The target is large ribosomal subunit protein uL3 from Geobacter metallireducens.

Target sequence: MKKGLIAKKLGMTQIFADDGRRIPVTVVEAGPCIVLQKKTVETDGYNAIQVGFLAKDADKSGRALVGHCKSAGQGVFTYIREFRVEDVDRYTIGDSITAEIFAPGDYVDVTGTSIGKGFQGVIKRWGFRGGRSSHGSCFHRAPGSIGSSAWPSRVFKNKKMPGQLGNERVTVQRLQVVRVDTADNLLLIRGAIPGAKNGILLLKDSVKAR

Starting minibinder: GEEKYYELLDDWMFKAMDIAKQKDDLGQGEFERRLDALLEELEVRFKEVLGDDGTNEELQMMVEELLWFIEYVLQ

Predicted complex (target, then binder):
Amino acid sequence: MKKGLIAKKLGMTQIFADDGRRIPVTVVEAGPCIVLQKKTVETDGYNAIQVGFLAKDADKSGRALVGHCKSAGQGVFTYIREFRVEDVDRYTIGDSITAEIFAPGDYVDVTGTSIGKGFQGVIKRWGFRGGRSSHGSCFHRAPGSIGSSAWPSRVFKNKKMPGQLGNERVTVQRLQVVRVDTADNLLLIRGAIPGAKNGILLLKDSVKAR
Amino acid sequence: GEEKYYELLDDWMFKAMDIAKQKDDLGQGEFERRLDALLEELEVRFKEVLGDDGTNEELQMMVEELLWFIEYVLQ
Repeated sequence: MKKGLIAKKLGMTQIFADDGRRIPVTVVEAGPCIVLQKKTVETDGYNAIQVGFLAKDADKSGRALVGHCKSAGQGVFTYIREFRVEDVDRYTIGDSITAEIFAPGDYVDVTGTSIGKGFQGVIKRWGFRGGRSSHGSCFHRAPGSIGSSAWPSRVFKNKKMPGQLGNERVTVQRLQVVRVDTADNLLLIRGAIPGAKNGILLLKDSVKAR
Repeated sequence: GEEKYYELLDDWMFKAMDIAKQKDDLGQGEFERRLDALLEELEVRFKEVLGDDGTNEELQMMVEELLWFIEYVLQ
């Protein structure tokens, strides 16, 4: 069930749905990630895989990084991250994890680093106006119409507003994968994701209902 | 319904992106003025497109999603 990989934010663009409607998307380079190490409850207290992303020249790397990557029988990688997994036995050190683990229509949670300089006046004027449950006496329709709380699911309870954090890890949940380009290891994800162009992202299966 | 909600949101995301791309040319004050105007227009358009099917809670959710979208476009 749980799956993930390291990605790099390439930029934003648009694509056209089958009905001709424009859809704003973020293009990411999603993997390839190479499994460097496996962690188990028996040895480490939890199940995880450690993966490397973006091959790097060993001559330009620190000795500890070179030694760690060599133990996996792989080259040196610029980024190394862990992903908790349910079954580490599905993975072999040296395996390549690519964009193909996702499909169009899948929902993903995207973690990146926010710079946090917002447009604070606008955010203050428009953010959290009147709360979710009250705006006047009775302001919303019956729950079963178009106002269901499962839709739109990207609005998270207790989430911070834009511009509140700088240089902080931020996760945007339940973004939809629109296209997968396995040949070039690209994902097109609907909407915007945190981080600057060329920033590093963690992509995971969404924890929210699909 | 839901289809109209997302069509409106996507349209406004493109409008917000156009404003955000001009931020350096506009300066901070004009940038925020244009975003305010865009969101005021959204309130009107939301009621036109969704009518009785659209709630104030859903409008606020759309506004908040746009604010996050703009934040990430500016990064």

All structures here, and all verdicts on whether a swap helps, hurts or preserves binding, are computed rather than measured.

With p.Glu64Gln + p.Glu65Gln + p.Trp68Leu in its third helix, the binder is predicted to far outperform the starting design. Binder position 64 moves from target Met161 to Phe128, and position 65 trades a salt bridge with target Arg154 for a hydrogen bond to the Ala192 backbone. The bulky Trp68 lay against target residues Lys160 to Pro162, whereas leucine rests on Pro194. The binder shifts as a whole, perhaps because a slimmer, less charged helix face seats better, but no single swap can take the credit. This variant becomes the reference, the design on which further swaps are made.

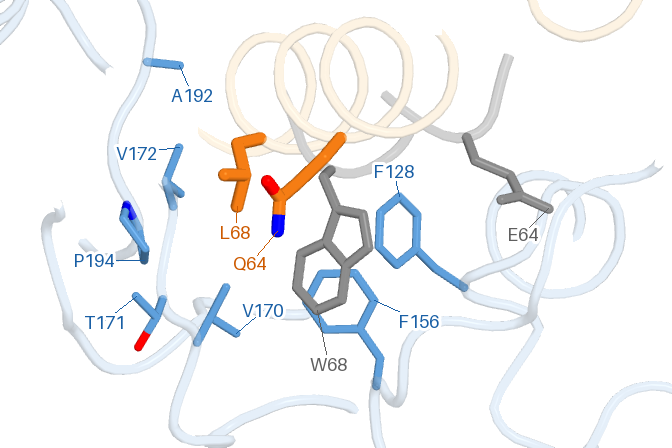
The p.Trp68Leu and p.Glu64Gln swaps, old side chains gray and new ones orange, with target residues including Phe128, Ala192 and Pro194 in blue. These views use one predicted model apiece and draw its polar contacts as dashes; the text counts only contacts that most of the models share.

With p.Glu2Tyr + p.Ile70Val, modelled binding holds steady. In the binder's first helix, Glu2 hydrogen-bonds to target Tyr107, while tyrosine bonds to Arg174 and the Arg210 backbone, apparently an even exchange. Binder Val70, one carbon smaller than isoleucine, still meets target Phe119. Neither swap is kept.

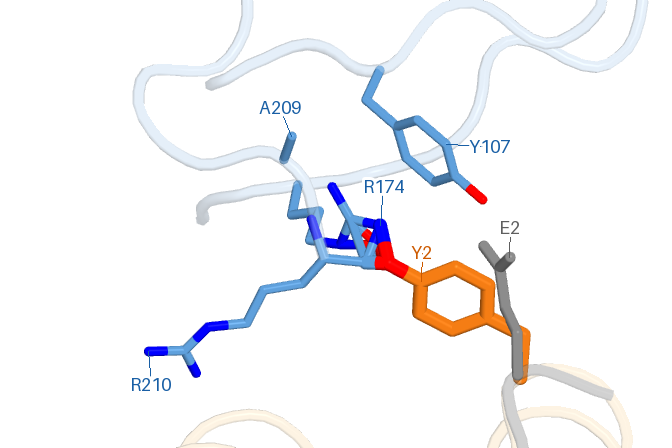
The p.Glu2Tyr swap beside target Tyr107, Arg174 and Arg210.

The predicted interface for p.Glu7Asn + p.Leu59Phe is slightly better than that of the reference. Binder Asn7 stays against target Arg21 and adds hydrogen bonds to it, through its own backbone, and to Arg190. In the third helix, position 59 turns from target Trp151 to Trp126, putting one aromatic ring against another. Either change could account for the small gain, and both are carried forward.

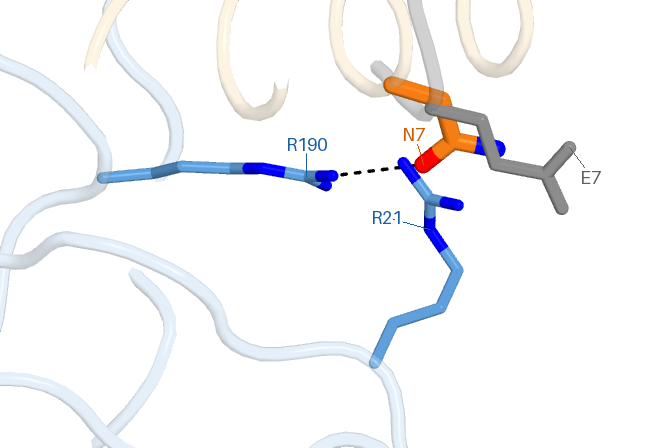
The p.Glu7Asn swap with target Arg21 and Arg190.

Modelling p.Glu32Tyr + p.Phe59His + p.Val63Ile suggests much poorer binding. Tyr32, in the binder's second helix, still touches target Arg125 but cannot form the glutamate's salt bridge. Binder His59 gives up target Trp126 and only grazes Val155, while Ile63 leaves Trp126 for a patch around Trp151 and Phe156. The binder is displaced, plausibly because its hold on the target's Arg125 and Trp126 loosens at several points together. The reference stands.

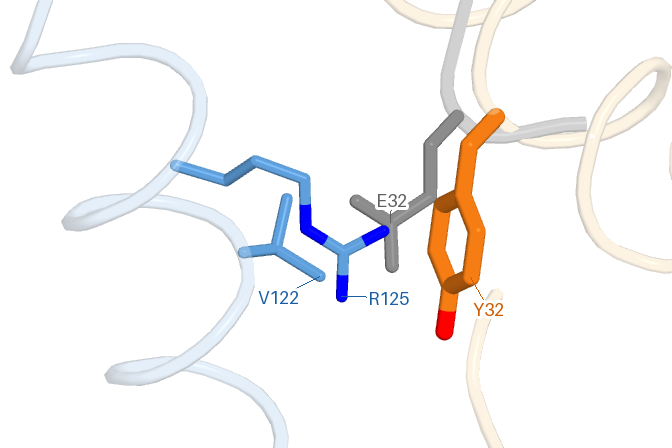
The p.Glu32Tyr swap near target Val122 and Arg125, with the old binder laid onto the new pose.

The p.Met61Ile + p.Leu68Ile form is expected to grip the target far less tightly. Binder Met61 lies against target Gln173, which isoleucine hardly reaches. Ile68 actually has more target neighbours than leucine, including Pro162, Val172 and Ile193, so extra contact is no guarantee of a better fit. Two side chains branched close to the backbone may sit awkwardly in this helix, though the contacts do not establish that. Both are dropped.

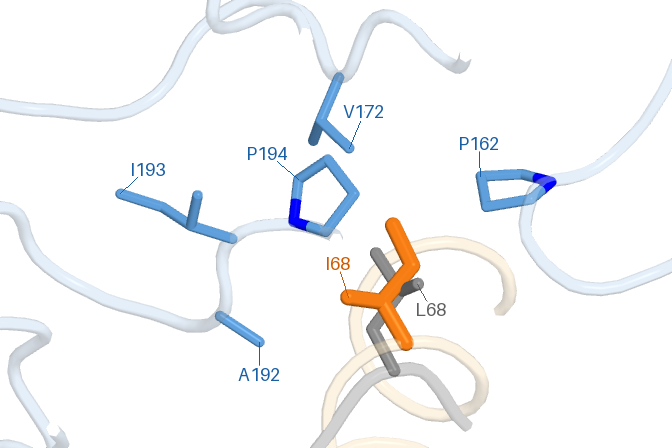
The p.Leu68Ile swap among target Pro162, Val172, Ala192, Ile193 and Pro194.

Applied to the reference, p.Leu39Ile + p.Glu57His + p.Gln75Tyr disfavors predicted binding and is set aside. Locally little seems amiss: binder Ile39 keeps target Trp126, His57 brushes target Gln173, and the terminal Tyr75 stays on target Ile115 while adding a hydrogen bond to the Gly118 backbone. Farther off, the first helix rearranges its bonds with target Arg21 and Arg190, but the contacts offer no clear cause.

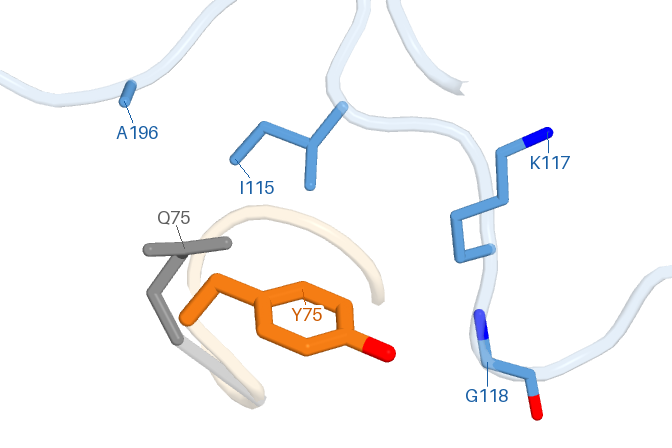
The p.Gln75Tyr swap near target Ile115, Lys117, Gly118 and Ala196.

If p.Asp36Glu is made, the binder is expected to match the reference. Either acid at this second-helix position forms a salt bridge with target Arg125 and a hydrogen bond to Trp126, so the site seems to tolerate an extra methylene. Asp36 stays.

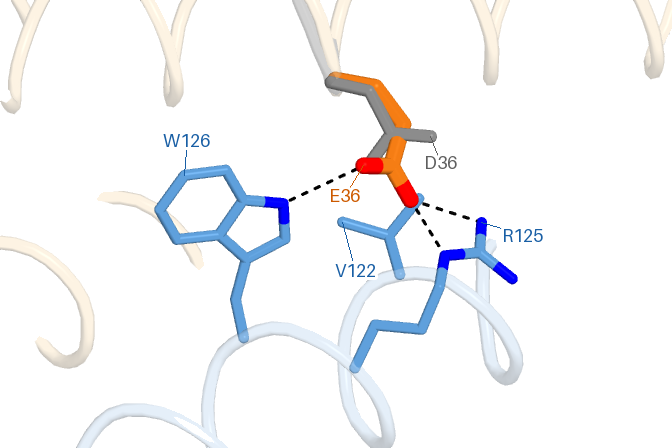
The p.Asp36Glu swap with target Val122, Arg125 and Trp126.

With p.Gln60Met, computed binding rises slightly. Gln60, in the binder's third helix, only skims target Trp126, whereas methionine settles against Phe156. A flexible, nonpolar side chain plausibly suits that aromatic surface better than an amide, although new salt bridges elsewhere, such as binder Asp10 with target Arg21, may contribute. This is the new reference.

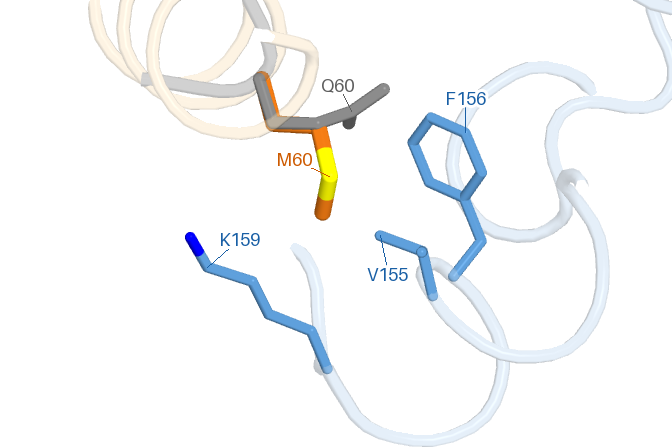
The p.Gln60Met swap near target Val155, Phe156 and Lys159, with the old binder laid onto the new pose.

For p.Asn56Glu, the modelled interface is slightly worse than the reference's. Asn56, near the start of the binder's third helix, makes only glancing contact with the target, while the longer glutamate reaches His135, Phe139 and Trp151. Meanwhile binder Tyr6 loses target Tyr107 and Arg174, and Asn7 loses its bond to target Arg190. Those distant losses may outweigh the local gain, and the swap is not kept.

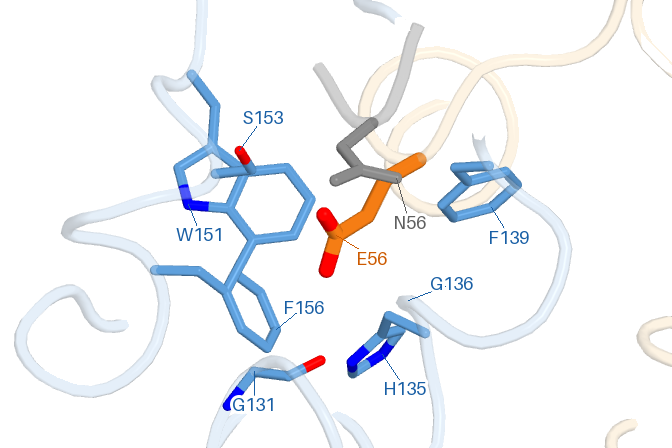
The p.Asn56Glu swap among target residues including His135, Phe139 and Trp151.

Calculations on p.Leu39His + p.Gln64Trp + p.Leu74Phe point to much weaker binding. Each new side chain finds partners: binder His39 hydrogen-bonds to target Ser137, Trp64 spreads over target Lys159 to Pro162, and Phe74 covers target Gly118 and Phe119. But the binder moves, and Tyr6 and Asn7 again lose their contacts with target Tyr107, Arg174 and Arg190. The large indole may be levering it out of place, though histidine replacing a nonpolar residue against target Trp126 could also be costly. The reference is unchanged.

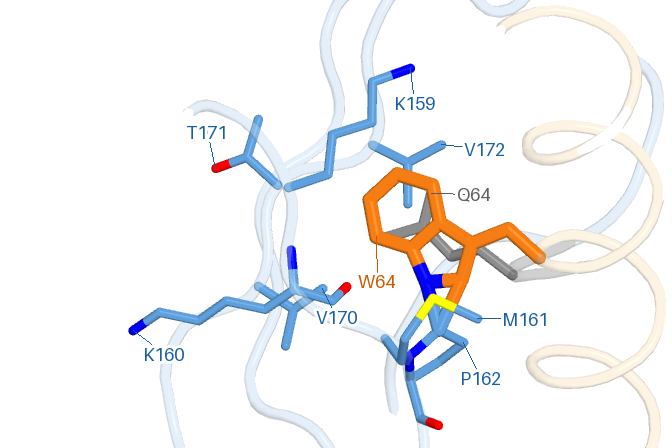
The p.Gln64Trp swap beside target Lys159, Lys160, Met161, Pro162 and Val172.

The p.Glu40Asp form is predicted to hold the target about as tightly as the reference. The shorter acid in the second helix stays on target Trp126 and moves its salt bridge from Arg132 to Arg129. With several arginines nearby, either length can apparently find a partner. Glu40 is retained.

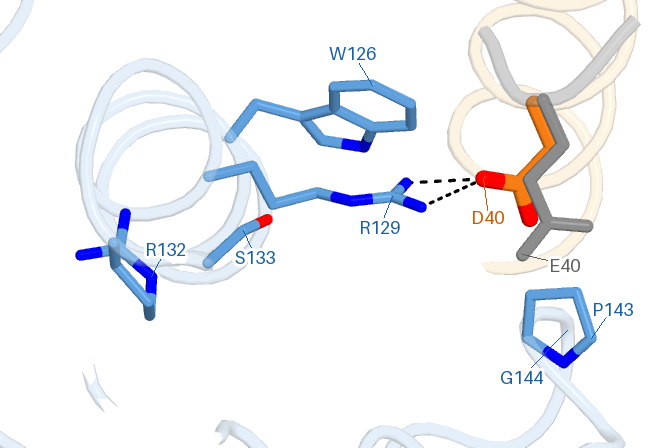
The p.Glu40Asp swap near target Trp126, Arg129, Arg132 and Pro143.

Introduced into the reference, p.Glu58Asp + p.Phe69Ala favors binding in the model. Both third-helix positions keep their partners: Asp58 pairs with target Arg210, and Ala69 touches target Met12. Binder Met17 now also reaches Met12, and Gln75 hydrogen-bonds to the backbone of target Lys197. Removing the phenyl ring may let the surfaces close up, but neither swap is tested alone. Both enter the reference.

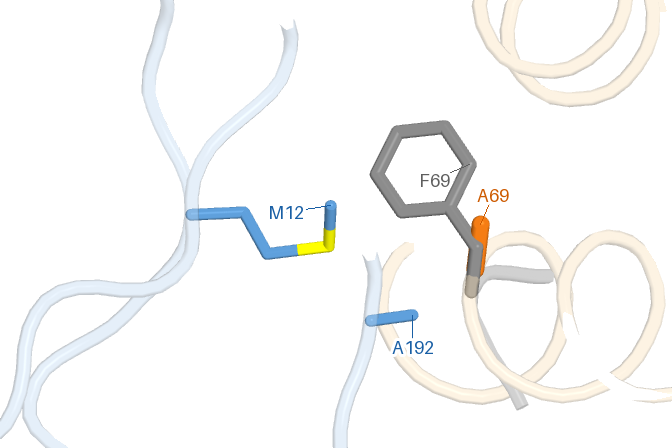
The p.Phe69Ala swap beside target Met12 and Ala192.

If p.Asp58Asn follows, predicted binding is about level with the reference. The neutral amide loses the salt bridge to target Arg210 and finds no lasting replacement. That bridge may be worth little, or new contacts, such as binder Val44 with target Phe139, may compensate. Asp58 remains.

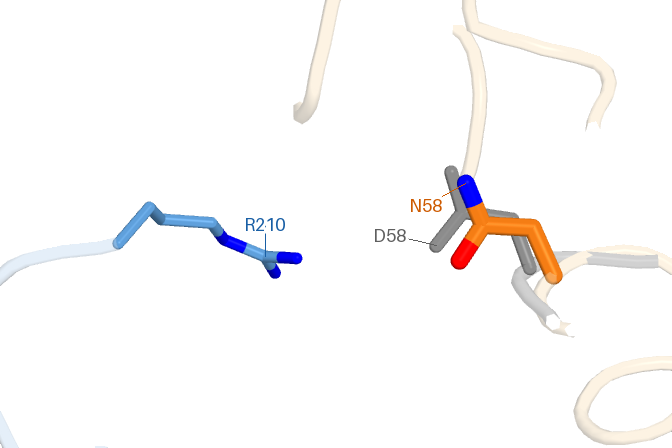
The p.Asp58Asn swap with target Arg210.

With p.Glu40Asp + p.Asn56Glu, computed binding is essentially unchanged. Binder position 40 exchanges target Trp126 and Ser137 for a salt bridge to Arg125, and position 56 leaves target Trp151 to hydrogen-bond with the Phe156 backbone. Both find different partners than when tried singly on an earlier reference, which suggests an adaptable part of the interface. Neither is adopted.

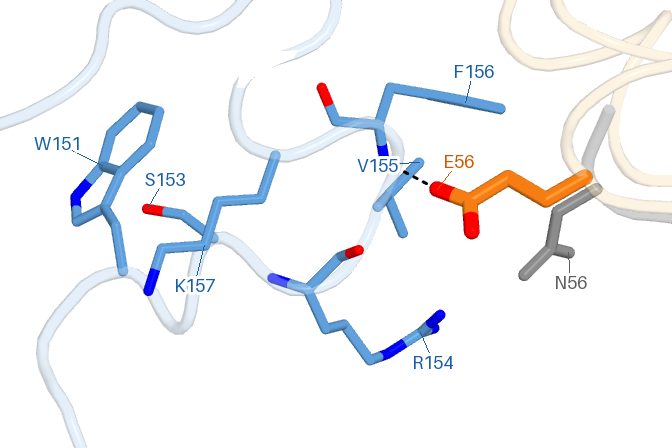
The p.Asn56Glu swap near target residues including Trp151, Val155 and Phe156.

The best design overall is therefore p.Glu7Asn + p.Glu58Asp + p.Leu59Phe + p.Gln60Met + p.Glu64Gln + p.Glu65Gln + p.Trp68Leu + p.Phe69Ala. It is predicted to bind far better than the start, with a confidently modelled interface.

Final sequence: GEEKYYNLLDDWMFKAMDIAKQKDDLGQGEFERRLDALLEELEVRFKEVLGDDGTNEDFMMMVQQLLLAIEYVLQ

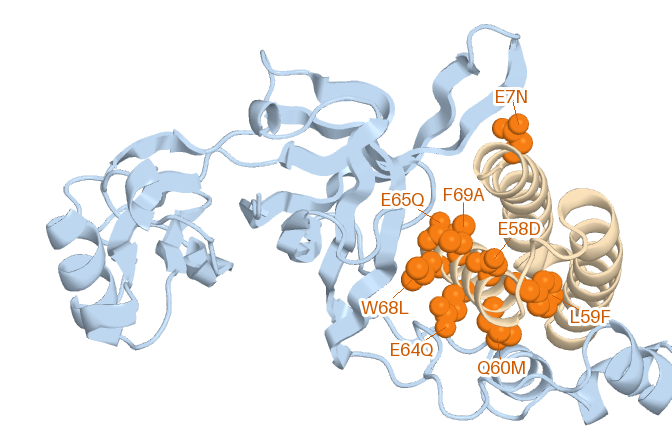
The whole final complex, target pale blue and binder pale orange, with side chains that differ from the start as orange spheres.

The predictions favor a binder that meets this target's arginines with acids and its nonpolar patches with well-fitted hydrophobic groups. On the first helix, Asn7 and Asp10 engage target Arg21 and Arg190, Tyr6 lies on target Tyr107, and Met13 and Phe14 cover target Pro24. On the second, acids at 32 and 36 pair with target Arg125, while Leu39 joins the third helix's Phe59 against target Trp126. Binder Phe31, Leu67, Ile70 and Leu74 gather around target Phe119.

Along the third helix, the preferred pattern is methionine at 60, neutral amides at 64 and 65, leucine at 68 and alanine at 69, although only Met60 is tested by itself. Acid length at 36 and 40, and charge at 58, seem to matter little. The changes to avoid, each seen only in combination, are losing the acid at 32 and the phenyl ring at 59, placing isoleucines at 61 and 68, and adding bulk at 64 and 74 alongside a polar residue at 39.